Engineer: The target is an acyltransferase from Pseudomonadota, possibly a single domain of it.

Target sequence: MHYSRPSDFERFVLKEDSDSVEVDTSEACRLAAFSMLRQAARSVEIVSRGLDPQIYDNAEFCDAVSQLVVGSRRARVRVLIRDVEPVVKSGHRLVPIAQRLPTFIELRVPAREYDEYNSAFLVVDGAGVIYRRLSDRFEATVNFNNPHMARDLVRQFEEMWQTAVPDINLRRSHL

Starting minibinder sequence: EPIDPEEMTDEDVRELFPRVRAAILARGLEVDDESIVRVLVEEYGADRSSPDDMWLFAFLLYLADH

In silico complex, binder last:
């Protein structure tokens, strides 16, 4: 089943719709990510190679991140970026938002021991999942309510996060 | 004059915003992330290490951008 139309994910409800949907385009990943983020209330974890511009570098997703922070005092967005060079060179809309709001939005680079980690994913509120086995491709499993898979992915995230460090080229030093 | 963001509602923040904006402009500054933080710290007793104070900052910045 292929989801390439914007309306295909508008009816999916975070923490309620447990259908697994396989997609294979960046547009489908982008639409799924936006639909999950606009419903987020508490937590977002992202693992990426270069912060996936085709999925996340857009006004709709980034405004949803800002609204999550404003609407949820305890919300936290955490992002692992394995390869920061493209992000620094090309810019990314999420970076200035994170730089202004570091209490709520943290960007880190995993330690080199994780250089062989090749997957990418988004987890929202411990339930919504977009999982790509290969971070340079857009084949993905989308599920708006898979807490077991979400827990497993968050555990992988936490292991990398524990030793991950901020990148000096992506952070403001004095704001 | 100290504030207590832990108990502020969204409406309280929206009512506060014009006062913060006016204080910034009275200082001859542009309204941005630096000037908002300065007013919150200097006139409202905000603490940059407090998550509730930083939530207030995030909300005011959001209002300034919209």
């Amino acid at each position: 089943m292929h989801y390439s139309r914007p309306s295909d994910f508008e009816r999916f409800v975070l923490k309620e719709d447990s259908d697994s949907v396989e997609v294979d385009t960046s547009e489908a990943c982008r639409l799924a990510a936006f639909s999950m983020l606009r419903q987020a209330a508490r937590s977002v974890e992202i693992v990426s190679r270069g912060l996936d511009p085709q999925i996340y570098d857009n006004a709709e997703f980034c405004d949803a991140v800002s609204q999550l922070v404003v609407g949820s005092r305890r919300a936290r967005v955490r992002v692992l970026i394995r390869d920061v060079e493209p992000v620094v060179k090309s810019g990314h809309r999420l970076v200035p938002i994170a730089q202004r709001l570091p209490t709520f939005i943290e960007l880190r680079v995993p330690a080199r021991e994780y250089d062989e980690y090749n997957s990418a994913f988004l987890v929202v509120d411990g339930a919504g999942v977009i999982y790509r086995r290969l971070s340079d491709r857009f084949e993905a499993t989308v599920n708006f309510n898979n807490p077991h898979m979400a827990r497993d992915l968050v555990r992988q995230f936490e292991e990398m996060w524990q030793t991950a460090v901020p990148d000096i080229n992506l952070r403001r030093s004095h704001l | 004059e100290p504030i207590d963001p832990e108990e502020m509602t969204d409406e309280d923040v929206r009512e506060l915003f014009p006062r913060v904006r006016a204080a910034i402009l009275a200082r001859g500054l542009e309204v941005d992330d630096e000037s908002i933080v300065r007013v919150l710290v200097e006139e409202y007793g905000a603490d940059r290490s407090s998550p509730d104070d930083m939530w207030l900052f995030a909300f005011l910045l959001y209002l300034a951008d919209h």

Analyst: Every structure and every effect on binding here is a computed prediction, not a measurement.

Engineer: The first step gives the binder serine in place of Glu34, glutamate in place of Asp52 and glutamine in place of Leu61. What happens?

Analyst: Beforehand, Glu34 has no stable partner, Asp52 grazes target Arg73, and Leu61 rests against target Arg100. Predicted affinity decreases, so the starting design stays. The variant cannot be placed reliably on the target, and the loss cannot be assigned to any one edit.

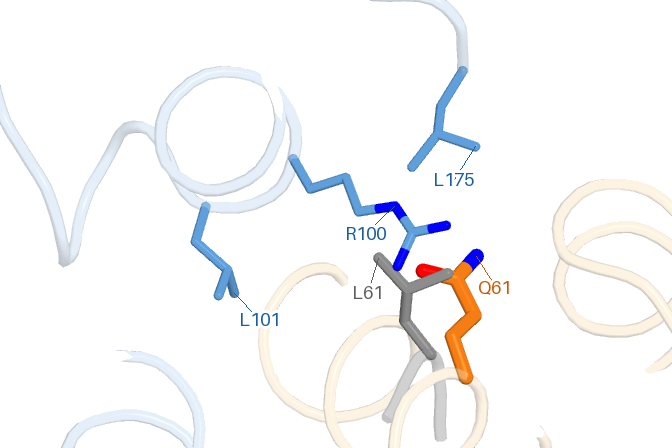
Glutamine in place of Leu61, with the old side chain gray, the new one orange, and target Arg100, Leu101 and Leu175 blue. Only one of the repeated predictions is pictured each time, with dashes for its possible hydrogen bonds; the text goes by what most predictions agree on, which may be fewer bonds.

Engineer: What about glutamate in place of Asp65?

Analyst: Asp65, in the binder's third helix, forms a salt bridge with target Arg100. Predicted affinity rises sharply, and the edit is kept. Glu65 makes the same bridge, while binder Tyr62 gains contact with target Ser66. The extra methylene may let the charges pair while the helix settles more comfortably.

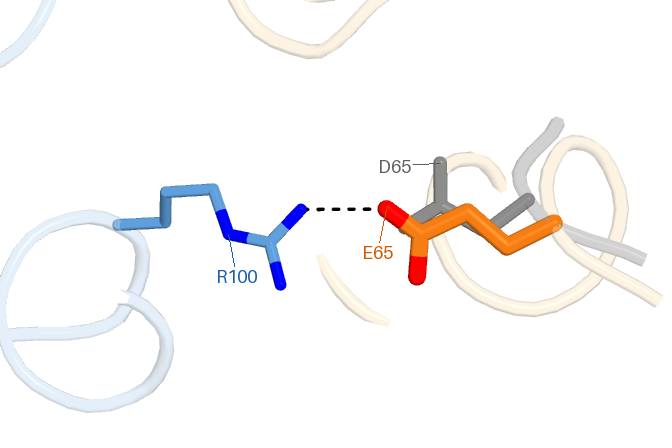
Glutamate in place of Asp65, shown with target Arg100.

Engineer: And histidine in place of Asp33, in the binder's second helix?

Analyst: Asp33 lies against target Arg100. The edit is predicted to be deleterious and is dropped. Histidine still meets Arg100, but binder Met54 loses contact with target Thr103. A negative charge probably suits this arginine-bearing patch better than a mostly neutral ring.

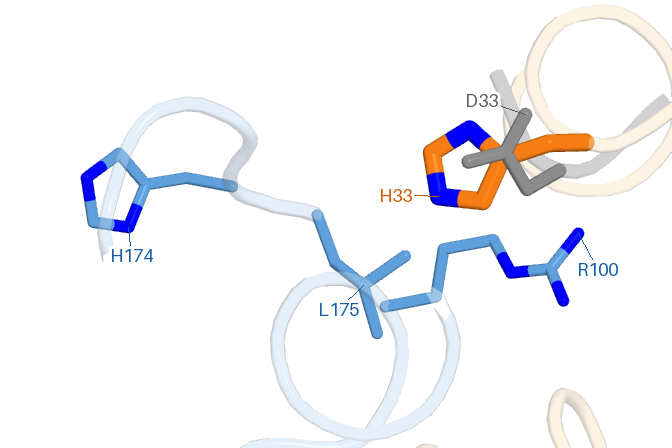
Histidine in place of Asp33, with target Arg100, His174 and Leu175.

Engineer: How does isoleucine in place of Leu61 fare?

Analyst: Leu61 leans on target Arg100 from the third helix. Predicted affinity falls steeply, so leucine stays. No dependable bound arrangement emerges to show why. The two residues are equal in size and both hydrophobic, which points to shape: isoleucine branches next to the backbone and is less favorable in a helix.

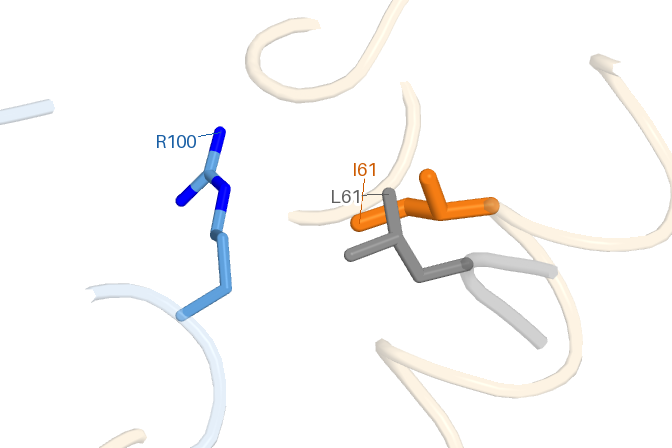
Isoleucine in place of Leu61, shown with target Arg100.

Engineer: The next step puts methionine in place of Val37.

Analyst: Val37, in the second helix, makes no consistent contact with the target. Predicted affinity increases, and Met37 joins Glu65 in the best design so far. The longer, flexible side chain just reaches target Leu175, perhaps adding a little hydrophobic contact at the edge of the interface.

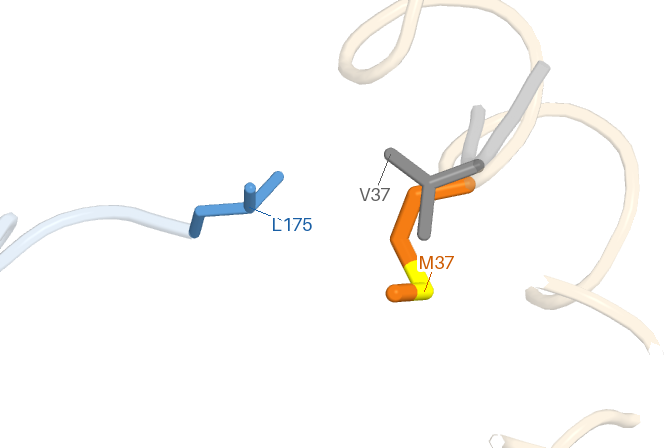
Methionine in place of Val37, with target Leu175.

Engineer: What comes of glutamine in place of Met8 together with isoleucine in place of Asp52?

Analyst: Both original residues hold target Arg73: Met8 through a backbone hydrogen bond from a loop, Asp52 through a salt bridge from the third helix. The pair is predicted to be strongly deleterious and is discarded. Neither replacement keeps a lasting contact, although binder Thr9 picks up Arg73 and binder Trp55 gains a hydrogen bond to the backbone of target Val69. Losing the original hold on Arg73 is a plausible cause, but the edits' shares cannot be separated.

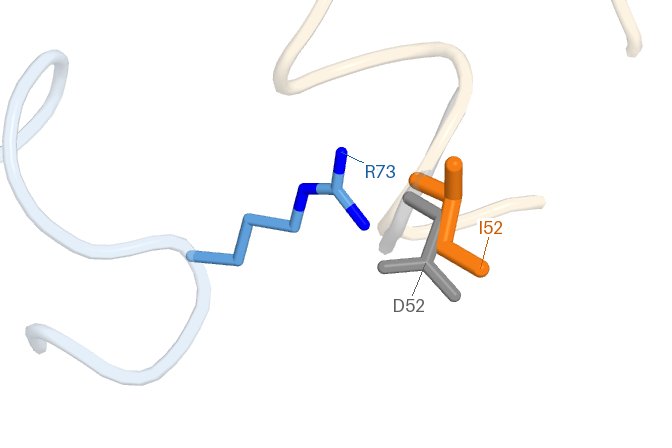
Isoleucine in place of Asp52, with target Arg73.

Engineer: Now take alanine in place of Pro51, tyrosine in place of Met54 and isoleucine in place of Leu61.

Analyst: All are in the third helix. Pro51 brushes target Arg76, Thr103 and Phe104, Met54 sits against the latter two, and Leu61 meets target Arg100. There is a large decrease in predicted affinity, and nothing is kept. The complex is too uncertain to read contacts from. Ile61 already did comparable harm alone, so this says little about the other two edits.

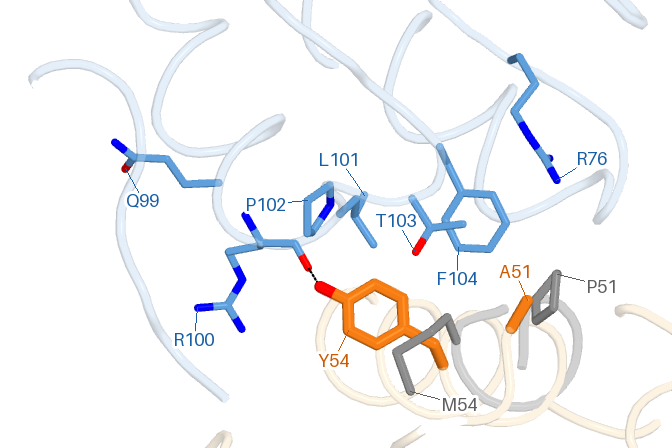
Tyrosine in place of Met54 and alanine in place of Pro51, with target residues including Arg76, Thr103 and Phe104.

Engineer: What does aspartate in place of Glu6 do?

Analyst: Glu6, in the binder's opening loop, only skims target Arg73 at this stage. The edit is predicted to be neutral and is not adopted. Aspartate touches Arg73 just as lightly, suggesting that side-chain length matters little here.

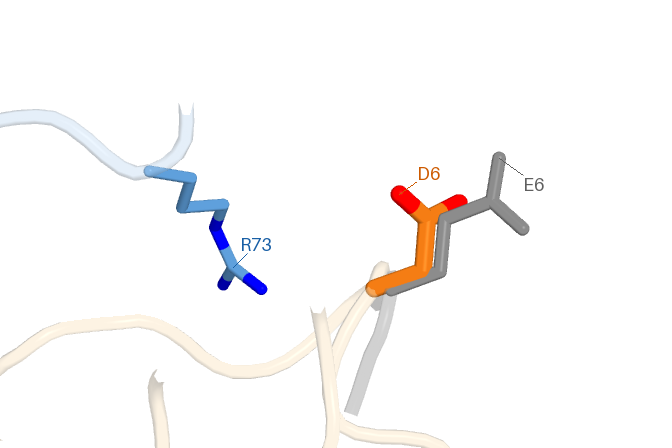
Aspartate in place of Glu6, with target Arg73.

Engineer: How about arginine in place of Glu6, methionine in place of Glu34 and leucine in place of Phe57?

Analyst: Glu6 and Glu34 lightly touch target Arg73 and Leu175 respectively, and Phe57, in the third helix, presses on target Leu101. Predicted affinity falls, and the set is dropped. Arg6 still grazes Arg73, Met34 lies against target His174, and Leu57 only brushes target Arg100. Binder Asp33 also loses contact with Leu175. Removing two acids and adding a base may be unfavorable near the target's arginines, though no edit is isolated.

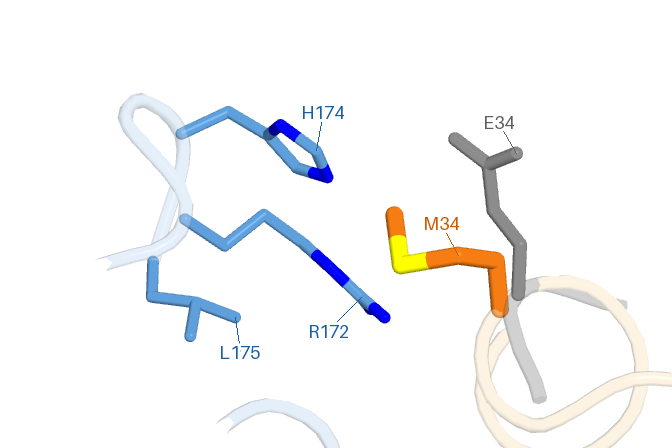
Methionine in place of Glu34, with target Arg172, His174 and Leu175.

Engineer: And methionine in place of Leu61?

Analyst: The leucine still sits against target Arg100. Predicted affinity decreases greatly, so the best design so far is unchanged. The binder finds no convincing position on the target. Methionine is hydrophobic and suits helices, so those properties seem insufficient here without leucine's forked shape.

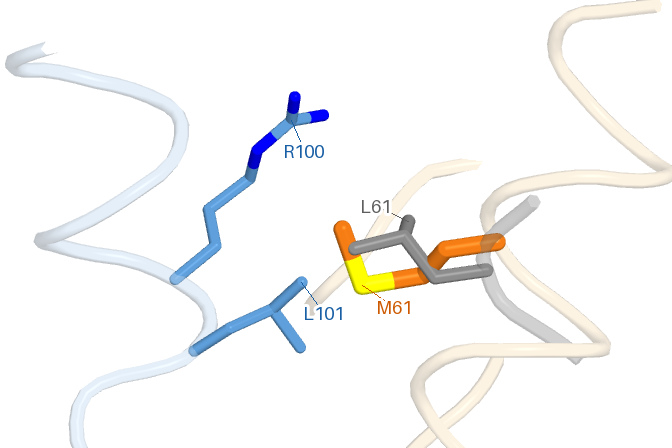
Methionine in place of Leu61, with target Arg100 and Leu101.

Engineer: This step has alanine in place of Glu15 and valine in place of Phe59. How does it turn out?

Analyst: Glu15, in the first helix, has no regular target partner, while Phe59, in the third, covers target Val70. Together the edits are predicted to be beneficial, and both carry forward. Ala15 stays out of contact and Val59 still meets Val70. Binder Trp55 gains a hydrogen bond to the backbone of target Val69, and binder Tyr62 gains one to target Asp63. The smaller valine may let its neighbors approach more closely, or alanine may steady the first helix; either edit could be responsible.

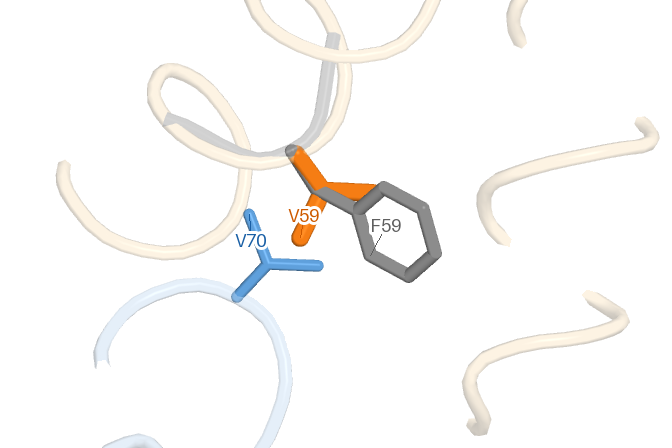
Valine in place of Phe59, with target Val70.

Engineer: What happens with lysine in place of Leu61?

Analyst: This replaces the leucine lying along target Arg100. It is predicted to be highly deleterious and is rejected. There is no trustworthy complex to inspect, but a positive charge beside arginine could add repulsion to the loss of leucine's fit.

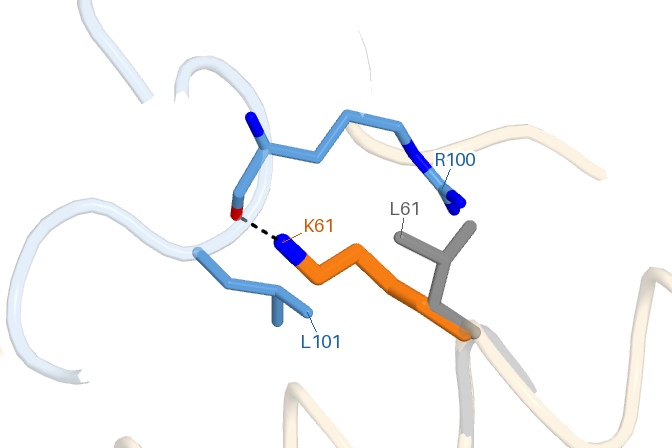
Lysine in place of Leu61, with target Arg100 and Leu101.

Engineer: Next come aspartate in place of Ser50, serine in place of Asp53 and leucine in place of Phe57.

Analyst: Neither Ser50, in a loop, nor Asp53, in the third helix, consistently touches the target. Phe57 contacts target Leu101 and Leu175. Predicted affinity rises, and all three enter the best design so far. Asp50 and Ser53 remain unengaged, Leu57 keeps only Leu101, and binder Arg48 loses its hydrogen bond to the backbone of Leu175. These contacts do not explain the gain. Aspartate might stabilize the start of the helix, but that is conjecture.

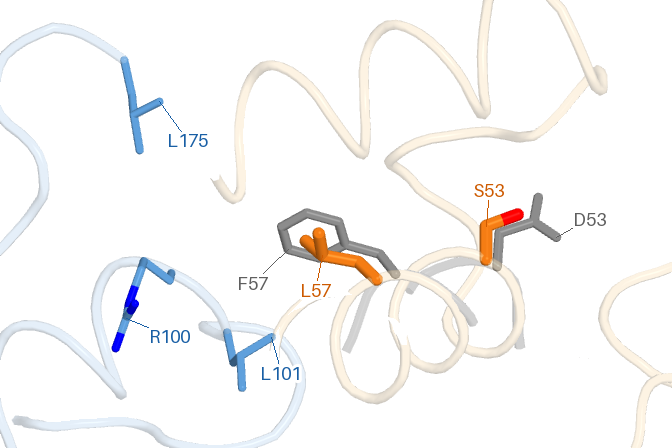
Leucine in place of Phe57 and serine in place of Asp53, with target Arg100, Leu101 and Leu175.

Engineer: What about glutamate in place of Asp52, on its own?

Analyst: Asp52 is salt-bridged to target Arg73. Predicted affinity falls a long way, so aspartate stays. Glu52 keeps the bridge and also lies against Arg73, but binder Trp55 loses its bond to the backbone of target Val69, and binder Leu57 leaves target Leu101. Accommodating the longer acid probably shifts the helix away from other contacts.

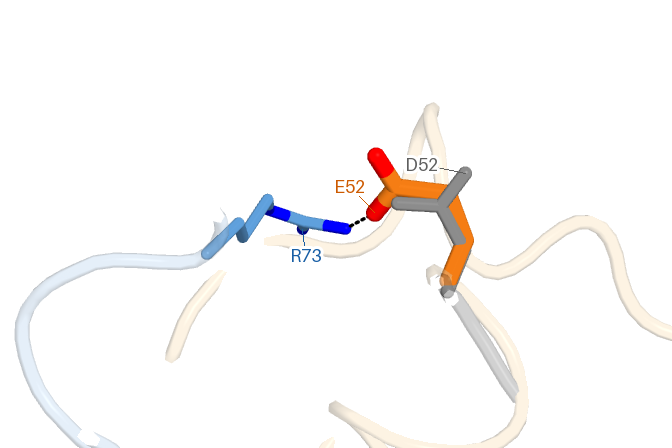
Glutamate in place of Asp52, with target Arg73.

Engineer: And glutamate in place of Leu61?

Analyst: Leu61's partner is again target Arg100. The result is a steep decrease in predicted affinity, and the edit is dropped. No reliable binding geometry appears. An acid could in principle pair with arginine, but this position seems to need a nonpolar fit, presumably along the arginine's hydrocarbon stem.

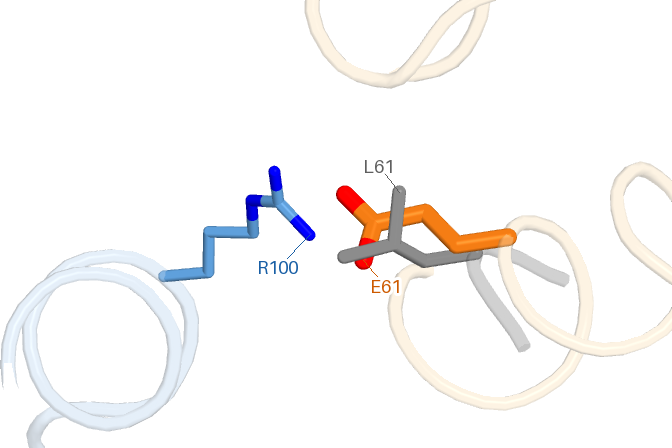
Glutamate in place of Leu61, with target Arg100.

Engineer: Consider histidine in place of Asp33, proline in place of Glu34 and phenylalanine in place of Ala58.

Analyst: Both acids now form salt bridges with target Arg172, Asp33 also touches target Arg100, and Ala58 nestles against target Leu101. The combination is predicted to be severely deleterious and is set aside. His33 merely grazes Arg100, Pro34 has no stable contact, and both bridges vanish. Phe58 reaches target Ser66, Val70, Ile97, Arg100 and Leu101, and binder Glu6 gains a backbone hydrogen bond to target Arg73. However, binder Met54 leaves target Thr103 and Phe104, and binder Trp55 loses its bond to the backbone of target Val70. The ring may wedge the surfaces apart, though the lost charges or a proline in the second helix could matter as much.

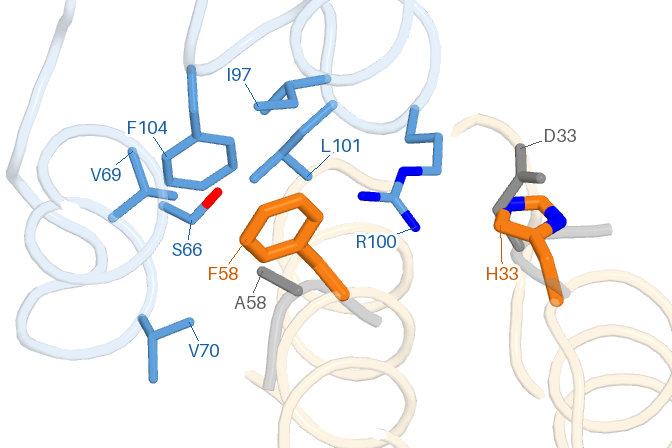
Phenylalanine in place of Ala58 and histidine in place of Asp33, with target residues including Ser66, Val70, Ile97, Arg100 and Leu101.

Engineer: How does isoleucine in place of Leu61 do in the current background?

Analyst: Leu61 continues to rest on target Arg100. Predicted affinity again falls sharply, and leucine is retained. This time isoleucine does contact Arg100, but binder Glu34, Leu57 and Tyr62 lose their links to target Arg172, Leu101 and Asp63 respectively. A small shape mismatch here appears to spread across the interface.

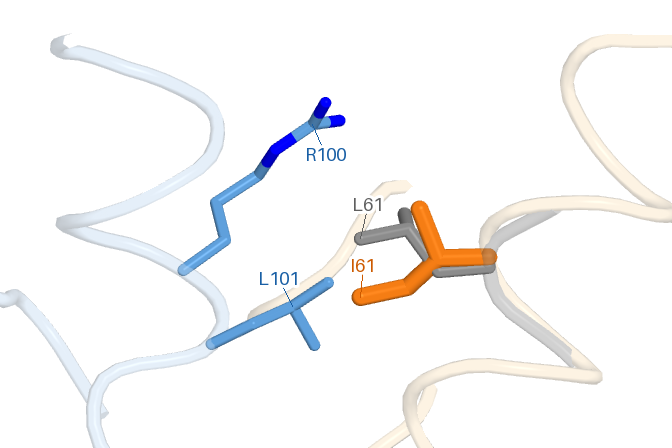
Isoleucine in place of Leu61, with target Arg100 and Leu101.

Engineer: What of glutamine in place of Glu6, alanine in place of Glu34 and phenylalanine in place of Leu57?

Analyst: Glu6 skims target Arg73, Glu34 pairs with target Arg172, and Leu57 meets target Leu101. The step is predicted to be neutral and is not carried forward. Gln6 still skims Arg73, while Ala34 gives up the bridge and brushes target Leu175. Phe57 contacts both Leu101 and Leu175, binder Asp33 gains contact with Leu175, and binder Arg48 regains its bond to that residue's backbone. These gains may offset the lost bridge.

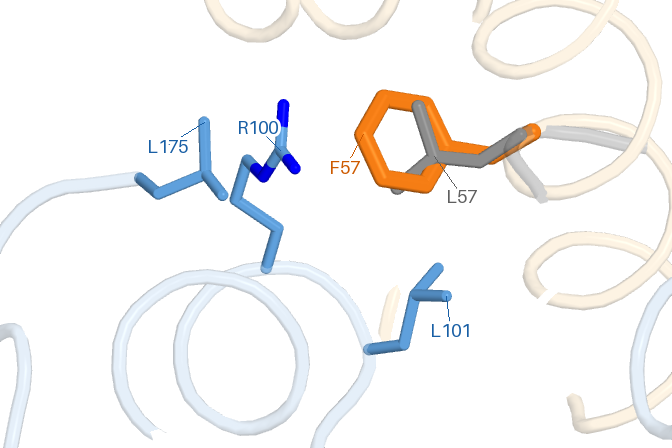
Phenylalanine in place of Leu57, with target Arg100, Leu101 and Leu175.

Engineer: Which design is best overall?

Analyst: The one carrying Ala15, Met37, Asp50, Ser53, Leu57, Val59 and Glu65. Its predicted affinity is far above that of the start, and its interface is modelled with confidence.

Final sequence: EPIDPEEMTDEDVRALFPRVRAAILARGLEVDDESIMRVLVEEYGADRSDPDSMWLLAVLLYLAEH

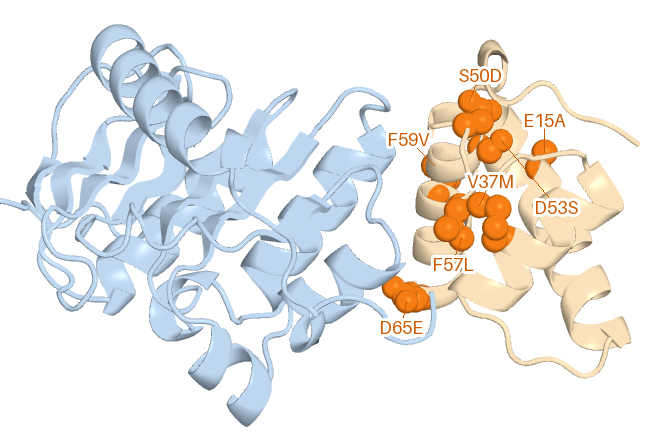
The final complex, with the target pale blue, the binder pale orange and side chains that differ from the start as orange spheres.

Engineer: So what does this target want from a binder?

Analyst: The predictions favor a closely fitted third helix, with acids positioned for the target's arginines. Binder Met54 covers target Thr103 and Phe104, Leu57 and Ala58 meet target Leu101, and Val59 meets target Val70. Two aromatic residues combine packing with hydrogen bonds: Trp55 bonds to the backbone of target Val69 and Val70, and Tyr62 to target Asp63 and Gln67. The clearest preference is leucine at binder position 61, against target Arg100, where isoleucine, methionine, lysine and glutamate each sharply lower predicted affinity.

Acid length matters too. The predictions favor glutamate at binder position 65 for target Arg100, but aspartate at 52 for target Arg73, which the binder's opening loop also holds through its backbone. Binder Asp33 and Glu34 pair with target Arg172. Binder positions 6, 57 and 59 appear to allow some variety. The predictions argue against replacing Leu61, lengthening Asp52 or putting histidine at 33 and, less certainly, against a bulky residue at 58.